# Designing a nanobody against a Sphingobacterium DUF3347 domain-containing protein

Target sequence: MTLAACNNSKPNHTHAAHTAKEDEETSAATHETKADTAGVADTASKAEVTETAANTKADAPVAKDRSLDEVYSAYFELKDALARDNGQVAQQAAKKMQAVVAKIDAAKLETATAAAWKQYQRKLAFDTEHIAGIDENGHQREHFVTLSKNMYALLKVVKPDAPVYYQHCPMYNEGKGAHWLSKQKAIDNPYLGKSMPTCGSTVETIQ

Starting nanobody, numbered sequentially along the chain: DVQLVESGGGLVQPGGSLRLSCAASESSLSKYSIAWYRQGPGEQRELVAVINSKGITAYADSVKGRFTISRDNAKNMVYLLMSNLRPEDTAVYYCNRLFKGPWGQGTQVTVSS

Predicted structure:
């Protein structure tokens, strides 16, 4: 492997793809982020439907809903800025994301999407605000770890129109590793930046 | 902060080899990603190699295939084996936890015929 992927053959492997999905109820894989929105699963086959979405976590599968696309777009701009080591552009992308997160009104969303949004909106806002307040990559990247975890949980529930790749670098975050999301399968690492841009691997495709 | 001391630099001919050492005196390195950096004359410090707590490694493109980072947790050491050295590898080499400071004195590597 000539890619600058991190060179230990064990854990960054695609074999996880074979575990396959039984279906929508996969969110249990992530531990507490979740977002296991329970929810409205009880609507169908009963003549009378019991809505449970209000009390559920955001990890229940939701049909592809595009109402959050501006949030996703702003996140990807931020990821790309970090991959280029550009703290000022990252700050600007975070300010854009902060504005988009603040303007989405849960009352205007479909029920399952609204439940997920209520669970994650403030978490996204917290890290986005901190990234927007500084132009120094190190602090931005620290908040980007948690931002990416919450974005992943949200995307598992409110699926994107096109594939999104959940990617991982084993080096960052004091050796614990860190994840991010990308619209491109190719690795362009937002944590190591231009120093080691291809370090990492795709661990899940969300669609 | 974890204080790290670099050693093992020296003067070597092109094509030669050196092994640099990174030691900590008071704190275990075993839980951290440890990185080697270098700074050539008039240049910015650049990341060269990193090894995480599980032994997974990554390298800058300029050194892949020539440099090997390793760790010995029993000795609380991290090493950089540099092979097939080139004049452009001339630099002061530093080790640290990935993206942390402060920096030690470093160890000078000079590749010259």
């Amino acid at each position: 492997m000539t890619l600058a992927a991190c060179n230990n053959s064990k854990p960054n492997h695609t074999h996880a793809a074979h575990t396959a999905k039984e279906d929508e109820e996969t969110s249990a894989a992530t531990h507490e982020t979740k977002a296991d929105t329970a929810g409205v699963a009880d609507t169908a086959s009963k003549a009378e439907v019991t809505e449970t979405a209000a009390n559920t976590k955001a990890d229940a599968p939701v049909a592809k809903d595009r109402s959050l696309d501006e949030v996703y777009s702003a996140y990807f701009e931020l990821k790309d800025a970090l991959a280029r080591d550009n703290g000022q552009v990252a700050q600007q992308a975070a300010k854009k994301m902060q504005a988009v997160v603040a303007k989405i009104d849960a009352a205007k969303l479909e029920t399952a999407t609204a439940a997920a949004w209520k669970q994650y909106q403030r978490k996204l806002a917290f890290d986005t605000e901190h990234i927007a307040g500084i132009d120094e990559n190190g602090h931005q990247r620290e908040h980007f770890v948690t931002l990416s975890k919450n974005m992943y949980a949200l995307l598992k529930v409110v699926k994107p129109d096109a594939p999104v790749y959940y990617q991982h670098c084993p080096m960052y975050n004091e050796g614990k590793g860190a994840h991010w999301l990308s619209k491109q399968k190719a690795i362009d690492n937002p944590y190591l930046g231009k120093s080691m841009p291809t370090c990492g691997s795709t661990v899940e495709t969300i669609q | 902060d974890v204080q790290l001391v670099e050693s093992g630099g020296g003067l070597v001919q092109p094509g030669g080899s050196l092994r640099l050492s990174c030691a900590a005196s008071e704190s275990s390195l075993s839980k951290y990603s440890i990185a080697w950096y270098r700074q050539g004359p008039g240049e910015q410090r650049e990341l060269v190699a990193v090894i995480n707590s599980k032994g997974i490694t990554a390298y800058a493109d300029s050194v892949k295939g020539r440099f090997t980072i390793s760790r010995d947790n029993a000795k609380n050491m991290v090493y950089l084996l540099m092979s097939n050295l080139r004049p452009e590898d001339t630099a002061v080499y530093y080790c640290n936890r990935l993206f942390k400071g402060p920096w030690g004195q470093g160890t000078q590597v000079t590749v010259s015929s």

All structures and binding outcomes here are computed predictions, not measurements.

## Candidate 1: G55L/T57N

Both changes lie in the binder's CDR2. G55 has no stable target contact, while T57 makes a main-chain hydrogen bond with target N7. G55L/T57N is expected to improve binding and becomes the parent sequence.

N57 keeps that bond, and both new residues hydrogen bond to target S9, L55 through its backbone. Binder A58 and K100 gain packing on target C199 and E174, while binder S33 loses a bond to target G175. Extra anchoring at S9 may explain the gain, though neither change can be credited alone.

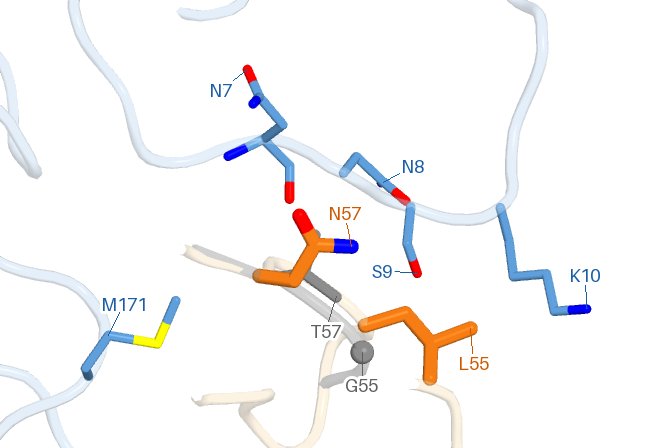
G55L/T57N near target N7, S9 and M171, with old side chains gray, new ones orange and target residues blue. These views use one predicted model apiece and draw its polar contacts as dashes; the discussion ignores those that don't recur across predictions.

## Candidate 2: N52T/N57T

In CDR2, N52 hydrogen bonds to the backbone of target P170 and rests against M171, while N57 bonds to target N7 and S9. Here is what N52T/N57T does: it sharply lowers predicted affinity, and the parent stays.

The model cannot place this binder reliably, so no new contacts can be read. The starting design accommodated T57, which casts suspicion on N52T without isolating it.

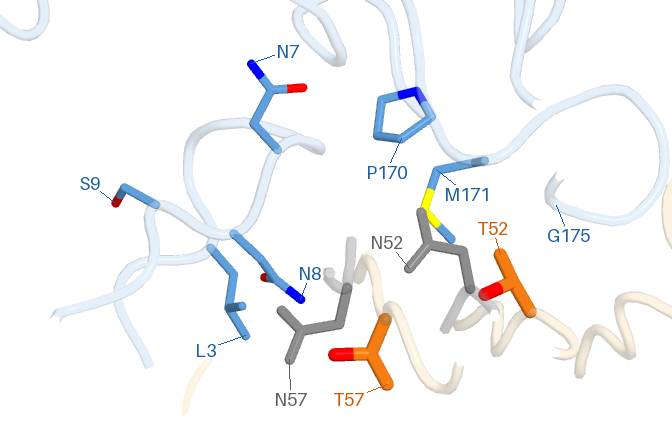
N52T/N57T near target N7, S9, P170 and M171.

## Candidate 3: S33V

S33, in CDR1, hydrogen bonds to the backbone of target M171. According to the structural model, S33V increases binding, and it is carried forward.

V33 packs against M171 instead, and binder N52 loses its bond to target P170. Nonpolar contact with this methionine appears to be worth more than the hydrogen bonds given up.

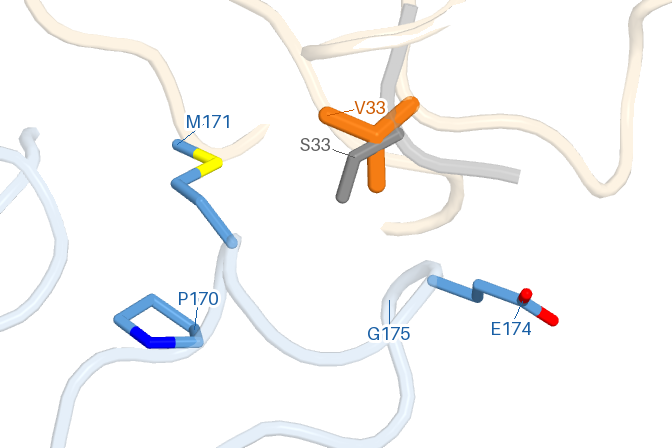
S33V near target P170, M171 and E174.

## Candidate 4: N57L/L98I

N57 pairs with the backbone of target N7, and L98, in CDR3, lies against target M171. This candidate falls far short of the parent sequence in predicted binding and is dropped.

L57 only grazes target A5 through N7 and M171, and I98 only grazes M171 and L192. Both anchors loosen, so added hydrophobicity seems of little use without a matching shape.

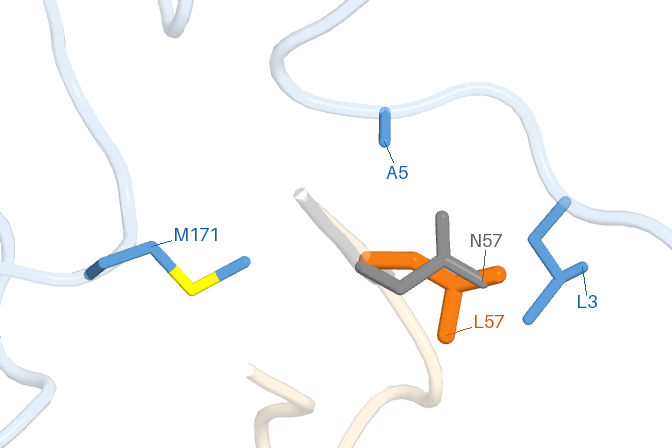
N57L near target L3, A5 and M171, with the old binder overlaid on the new pose.

## Candidate 5: F99Y

F99, in CDR3, sits against target Y172 and L192. The binder with F99Y is predicted to underperform the parent sequence, so F99 stays.

Y99 keeps both contacts and adds a hydrogen bond to the backbone of target Y191. The contacts do not explain the loss, although stripping water from the hydroxyl may cost more than the bond repays.

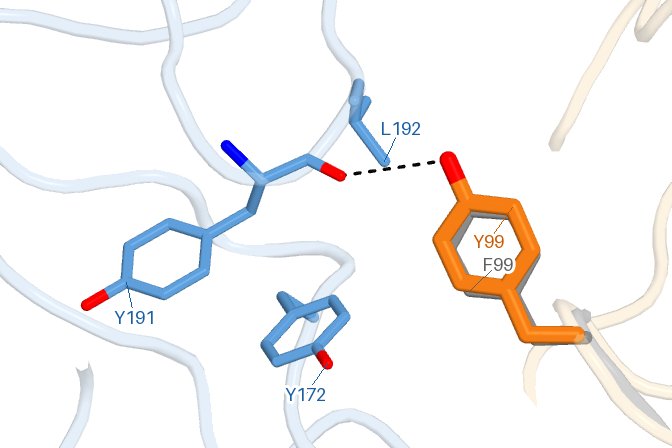
F99Y beside target Y172, Y191 and L192.

## Candidate 6: N57Y/Y59F

In CDR2, N57 bonds to the backbone of target N7, while Y59 only brushes target S195 and M196. The computed affinity conferred by N57Y/Y59F exceeds that of the parent sequence, and both changes are kept.

The pose shifts. Y57 lies across target L3, A4 and A5 and makes main-chain hydrogen bonds with A4 and C6, while F59 remains peripheral. Binder K54 and L55 reach target M1, and binder N52 regains its bond to P170, though binder A58 leaves C6. The likely benefit is broader contact with the target's largely nonpolar N-terminus.

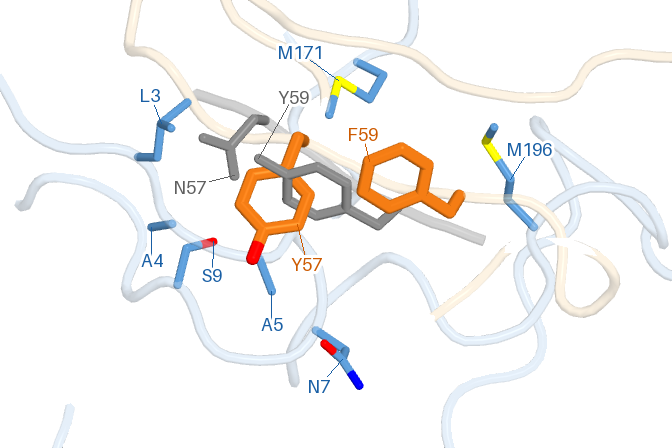
N57Y/Y59F near target L3, A4, A5 and M196.

## Candidate 7: I56W/Y57F

I56, in CDR2, touches target C6, S9, P170 and M171, bridging two loops, while Y57 holds target L3 through C6. I56W/Y57F is expected to weaken binding greatly and is not kept.

In a shifted pose, W56 contacts target C6, N7 and P170, and F57 moves to N7 and N8. Binder K54 and L55 lose target M1. Tryptophan may be too bulky here, but the missing tyrosine hydroxyl could also matter.

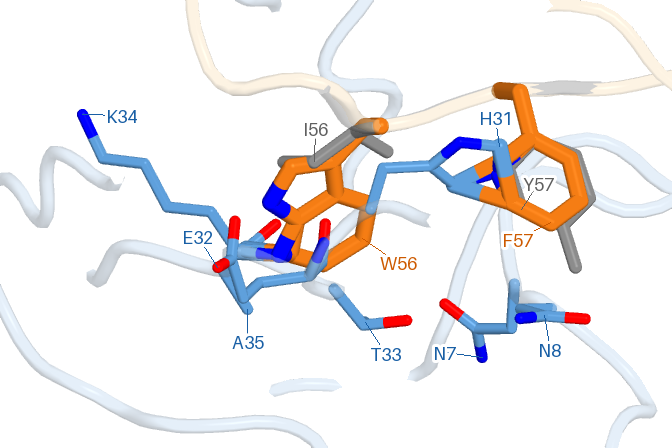
I56W/Y57F near target N7 and N8, with the old binder overlaid on the new pose.

## Candidate 8: F59I

F59 makes only glancing contact with target S195 and M196. In the prediction, F59I keeps affinity about the same, and the parent is retained.

I59 is equally peripheral. Binder D61 gains a main-chain bond with target S195, while binder I56 loses S9. An aromatic ring seems unnecessary at this edge.

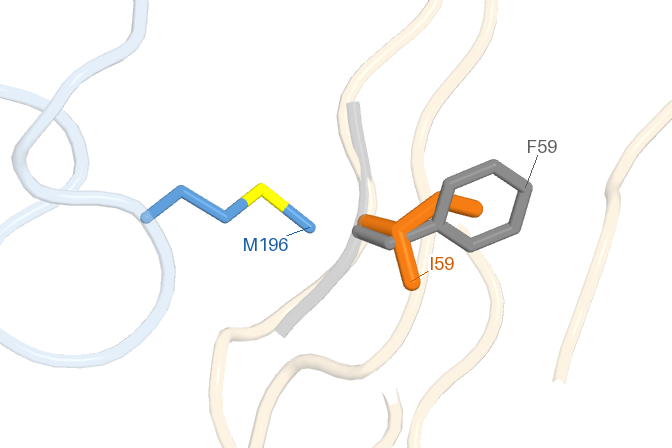
F59I near target M196.

## Candidate 9: F99L

F99 spans target Y172 and L192. According to the model, F99L decreases binding, so it is set aside.

L99 keeps Y172 but loses L192. Leucine is nonpolar too, but probably lacks the breadth to cover both.

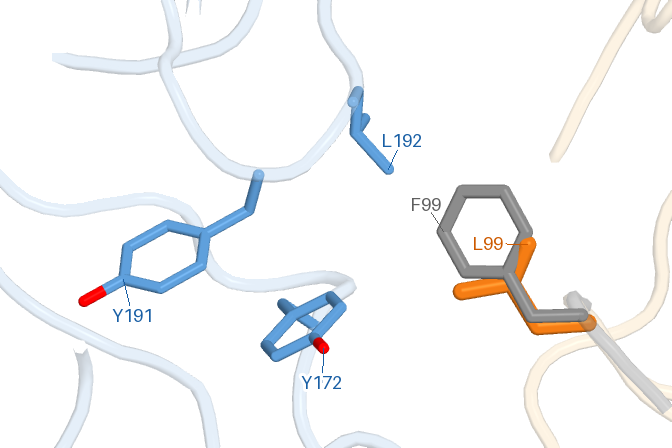
F99L beside target Y172, Y191 and L192.

## Candidate 10: K54G

K54, in CDR2, leans on target M1. This candidate roughly matches the parent sequence in predicted binding, and K54 stays.

G54 only skims target M1 and T2. Since removing the side chain makes little difference, the lysine contact appears dispensable.

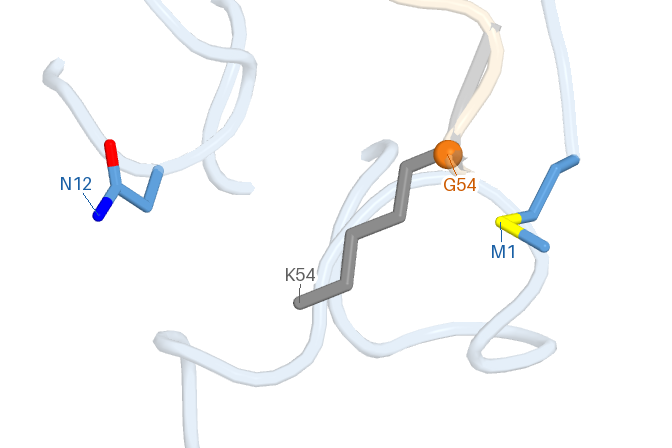
K54G near target M1 and N12.

## Candidate 11: N52S/Y57R

N52 engages target P170 and M171, and Y57 holds target L3 through C6. The binder with N52S/Y57R is predicted to underperform the parent sequence badly and is discarded.

The pose moves, leaving S52 with slight contact to target M171 and R57 brushing C6, N7, S9 and M171. Binder V33 loses M171, and binder K54 and L55 lose M1. Serine may be too short to reach P170, and arginine may suit the nonpolar N-terminus poorly.

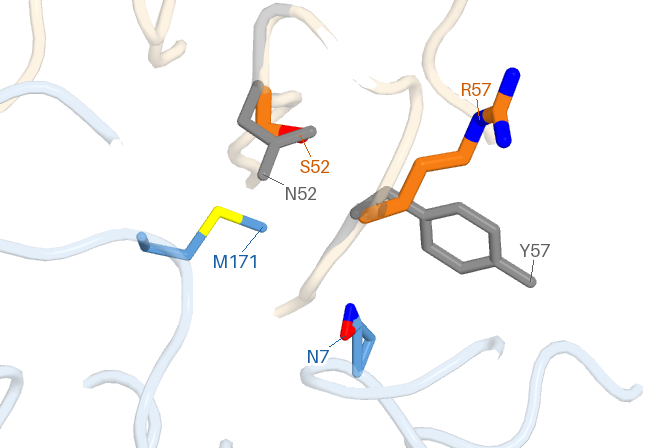
N52S/Y57R near target N7 and M171, with the old binder overlaid on the new pose.

## Candidate 12: L55G/Y57I

L55 covers target M1 through L3 and pairs with the backbone of A4, while Y57 continues the contact through C6. The computed affinity conferred by L55G/Y57I trails far behind the parent's, and neither change is kept.

In the altered pose, G55 has no lasting contact and I57 only grazes target C6 and M171. Binder A58 regains C6, but binder V33, K54 and I56 each lose a contact. Replacing both residues probably removes the surface on which the N-terminus rests.

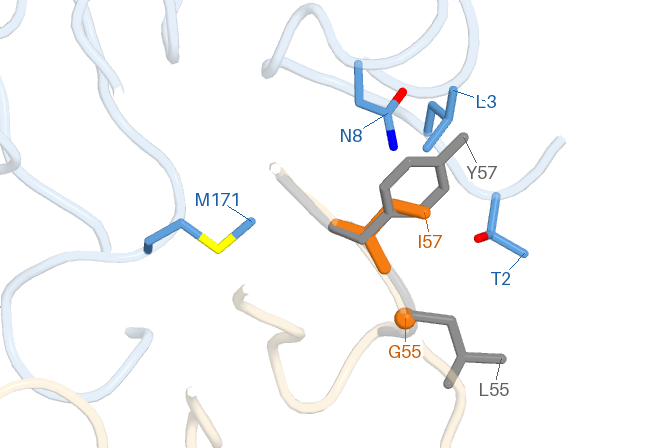
L55G/Y57I near target T2, L3 and M171, with the old binder overlaid on the new pose.

## Candidate 13: Y57I/F59Y

Y57 holds target L3 through C6, whereas F59 merely brushes target S195 and M196. Y57I/F59Y is expected to weaken binding, so the parent stays.

I57 pairs with the backbone of target N7, and Y59 meets S9. Binder V33 loses target M171, and binder K54 and L55 lose M1. Given the tolerance at position 59 in candidate 8, Y57I is the likelier cause.

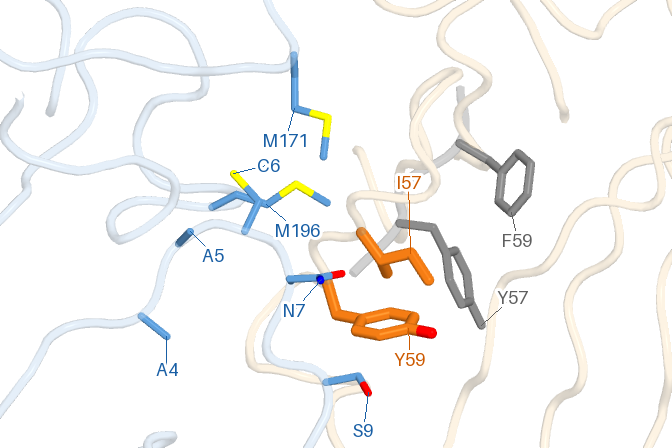
Y57I/F59Y near target A4, C6, N7 and S9.

## Candidate 14: Y57K

Y57 packs against target L3 through A5 and bonds to the backbone of A4 and C6. On its own, Y57K lowers predicted affinity and is dropped.

The pose shifts, with K57 bonding to the backbone of target N7 and touching S9. Binder A58 regains C6, but binder K54 and L55 lose M1, and L55 also loses T2. This single change suggests that tyrosine helps hold the whole N-terminal arrangement.

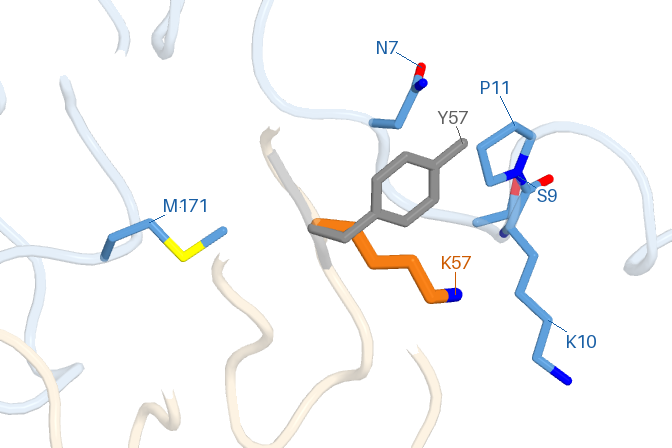
Y57K near target N7, S9 and M171, with the old binder overlaid on the new pose.

## Candidate 15: S53Y/Y57L

S53, in CDR2, scarcely reaches target M1, while Y57 holds target L3 through C6. According to the model, S53Y/Y57L greatly decreases binding, and the parent is retained.

In a new pose, Y53 meets target G175 and bonds to its backbone, while L57 keeps only the main-chain bond with C6. Binder V33 loses target M171, and binder K54 and L55 lose M1. The G175 contact apparently cannot offset these losses.

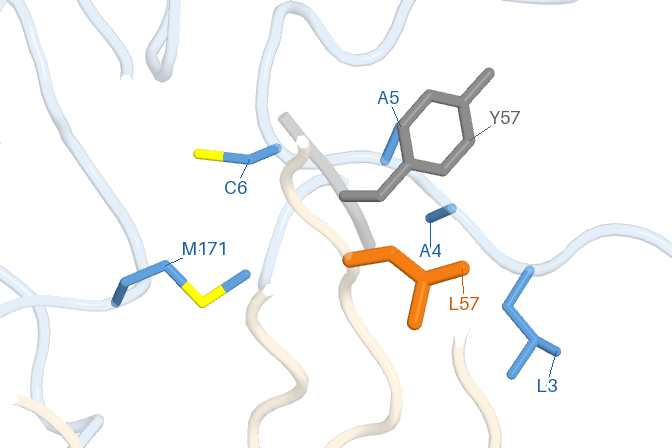
Y57L near target L3, A4, A5 and C6.

## Candidate 16: Y57W/L98R

Y57 rests on the target's N-terminus and L98 on target M171. This candidate ranks far below the parent sequence in predicted binding and is not kept.

The binder repositions, with W57 engaging target N7 and P11, and R98 only grazing E142. Binder R97 gains a salt bridge to target E174 and framework L47 gains contacts with L192 and S195, but binder K54 and L55 lose M1. A charge probably suits the methionine patch poorly, and the larger ring does not reproduce tyrosine's fit.

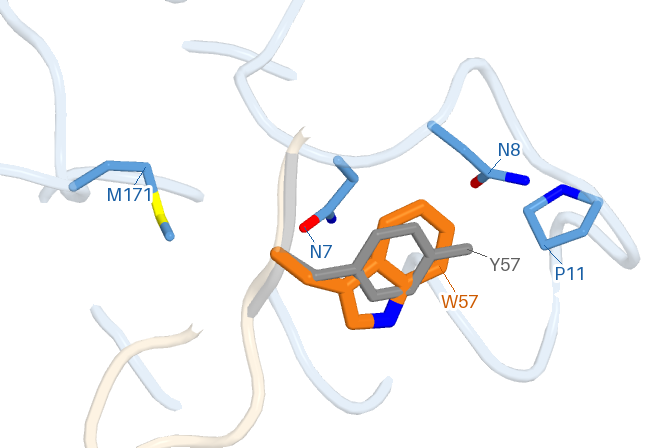
Y57W near target N7, P11 and M171, with the old binder overlaid on the new pose.

## Candidate 17: Y57S

Y57 supplies both packing and backbone bonds along target L3 through C6. The binder with Y57S is predicted to underperform the parent sequence, so Y57 stays.

The pose shifts and S57 contacts only target S9. Binder A58 returns to C6, while binder K54 and L55 lose M1. A hydroxyl without the ring seems insufficient to hold the N-terminus.

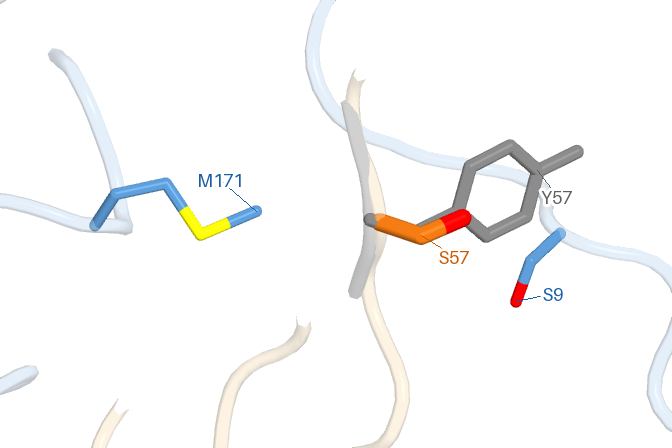
Y57S near target S9 and M171, with the old binder overlaid on the new pose.

## Candidate 18: L98F/F99E

In CDR3, L98 touches target M171, and F99 covers target Y172 and L192. The computed affinity conferred by L98F/F99E trails the parent's, and the pair is dropped.

F98 contacts target M171 and L192, while E99 keeps only Y172. A carboxylate on this nonpolar patch is a plausible cause, but L98F is not tested alone.

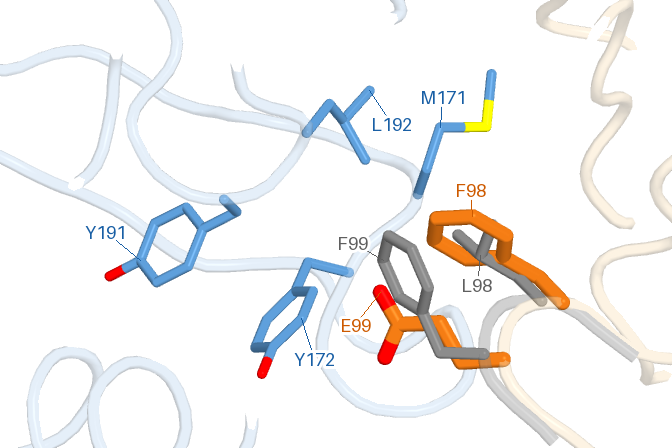
L98F/F99E near target M171, Y172 and L192.

## What this target wants from a binder

The best design is candidate 6, carrying S33V/G55L/T57Y/Y59F. It has a confidently modelled interface and is predicted to bind far better than the starting nanobody.

Final sequence: DVQLVESGGGLVQPGGSLRLSCAASESSLSKYVIAWYRQGPGEQRELVAVINSKLIYAFADSVKGRFTISRDNAKNMVYLLMSNLRPEDTAVYYCNRLFKGPWGQGTQVTVSS

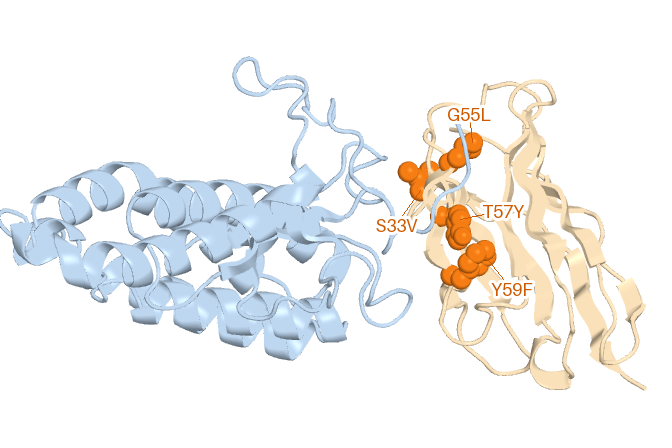
The final complex, with the target pale blue, the binder pale orange and side chains that differ from the start as orange spheres.

The predictions favor a mostly nonpolar surface around target M171, supplied by binder V33, V50, I56 and L98, with N52 bonding to the backbone of target P170. Binder L47 and A58 cover target M196, and binder K100 forms a salt bridge with target E174, although these three positions are never varied.

Along the target's N-terminus, the predictions favor leucine at binder position 55 and tyrosine at 57, combining side-chain packing with main-chain hydrogen bonds. Against target Y172 and L192, they favor phenylalanine at binder position 99 over tyrosine or leucine. Binder positions 54 and 59 each tolerate the single change tried in the final background.

Above all, the predictions argue against replacing Y57. Shortening N52, enlarging I56 and placing a charge at binder position 98 or 99 also look unfavorable, though each is seen only alongside another change. Extra hydrogen bonds or salt bridges do not appear to compensate for lost nonpolar fit.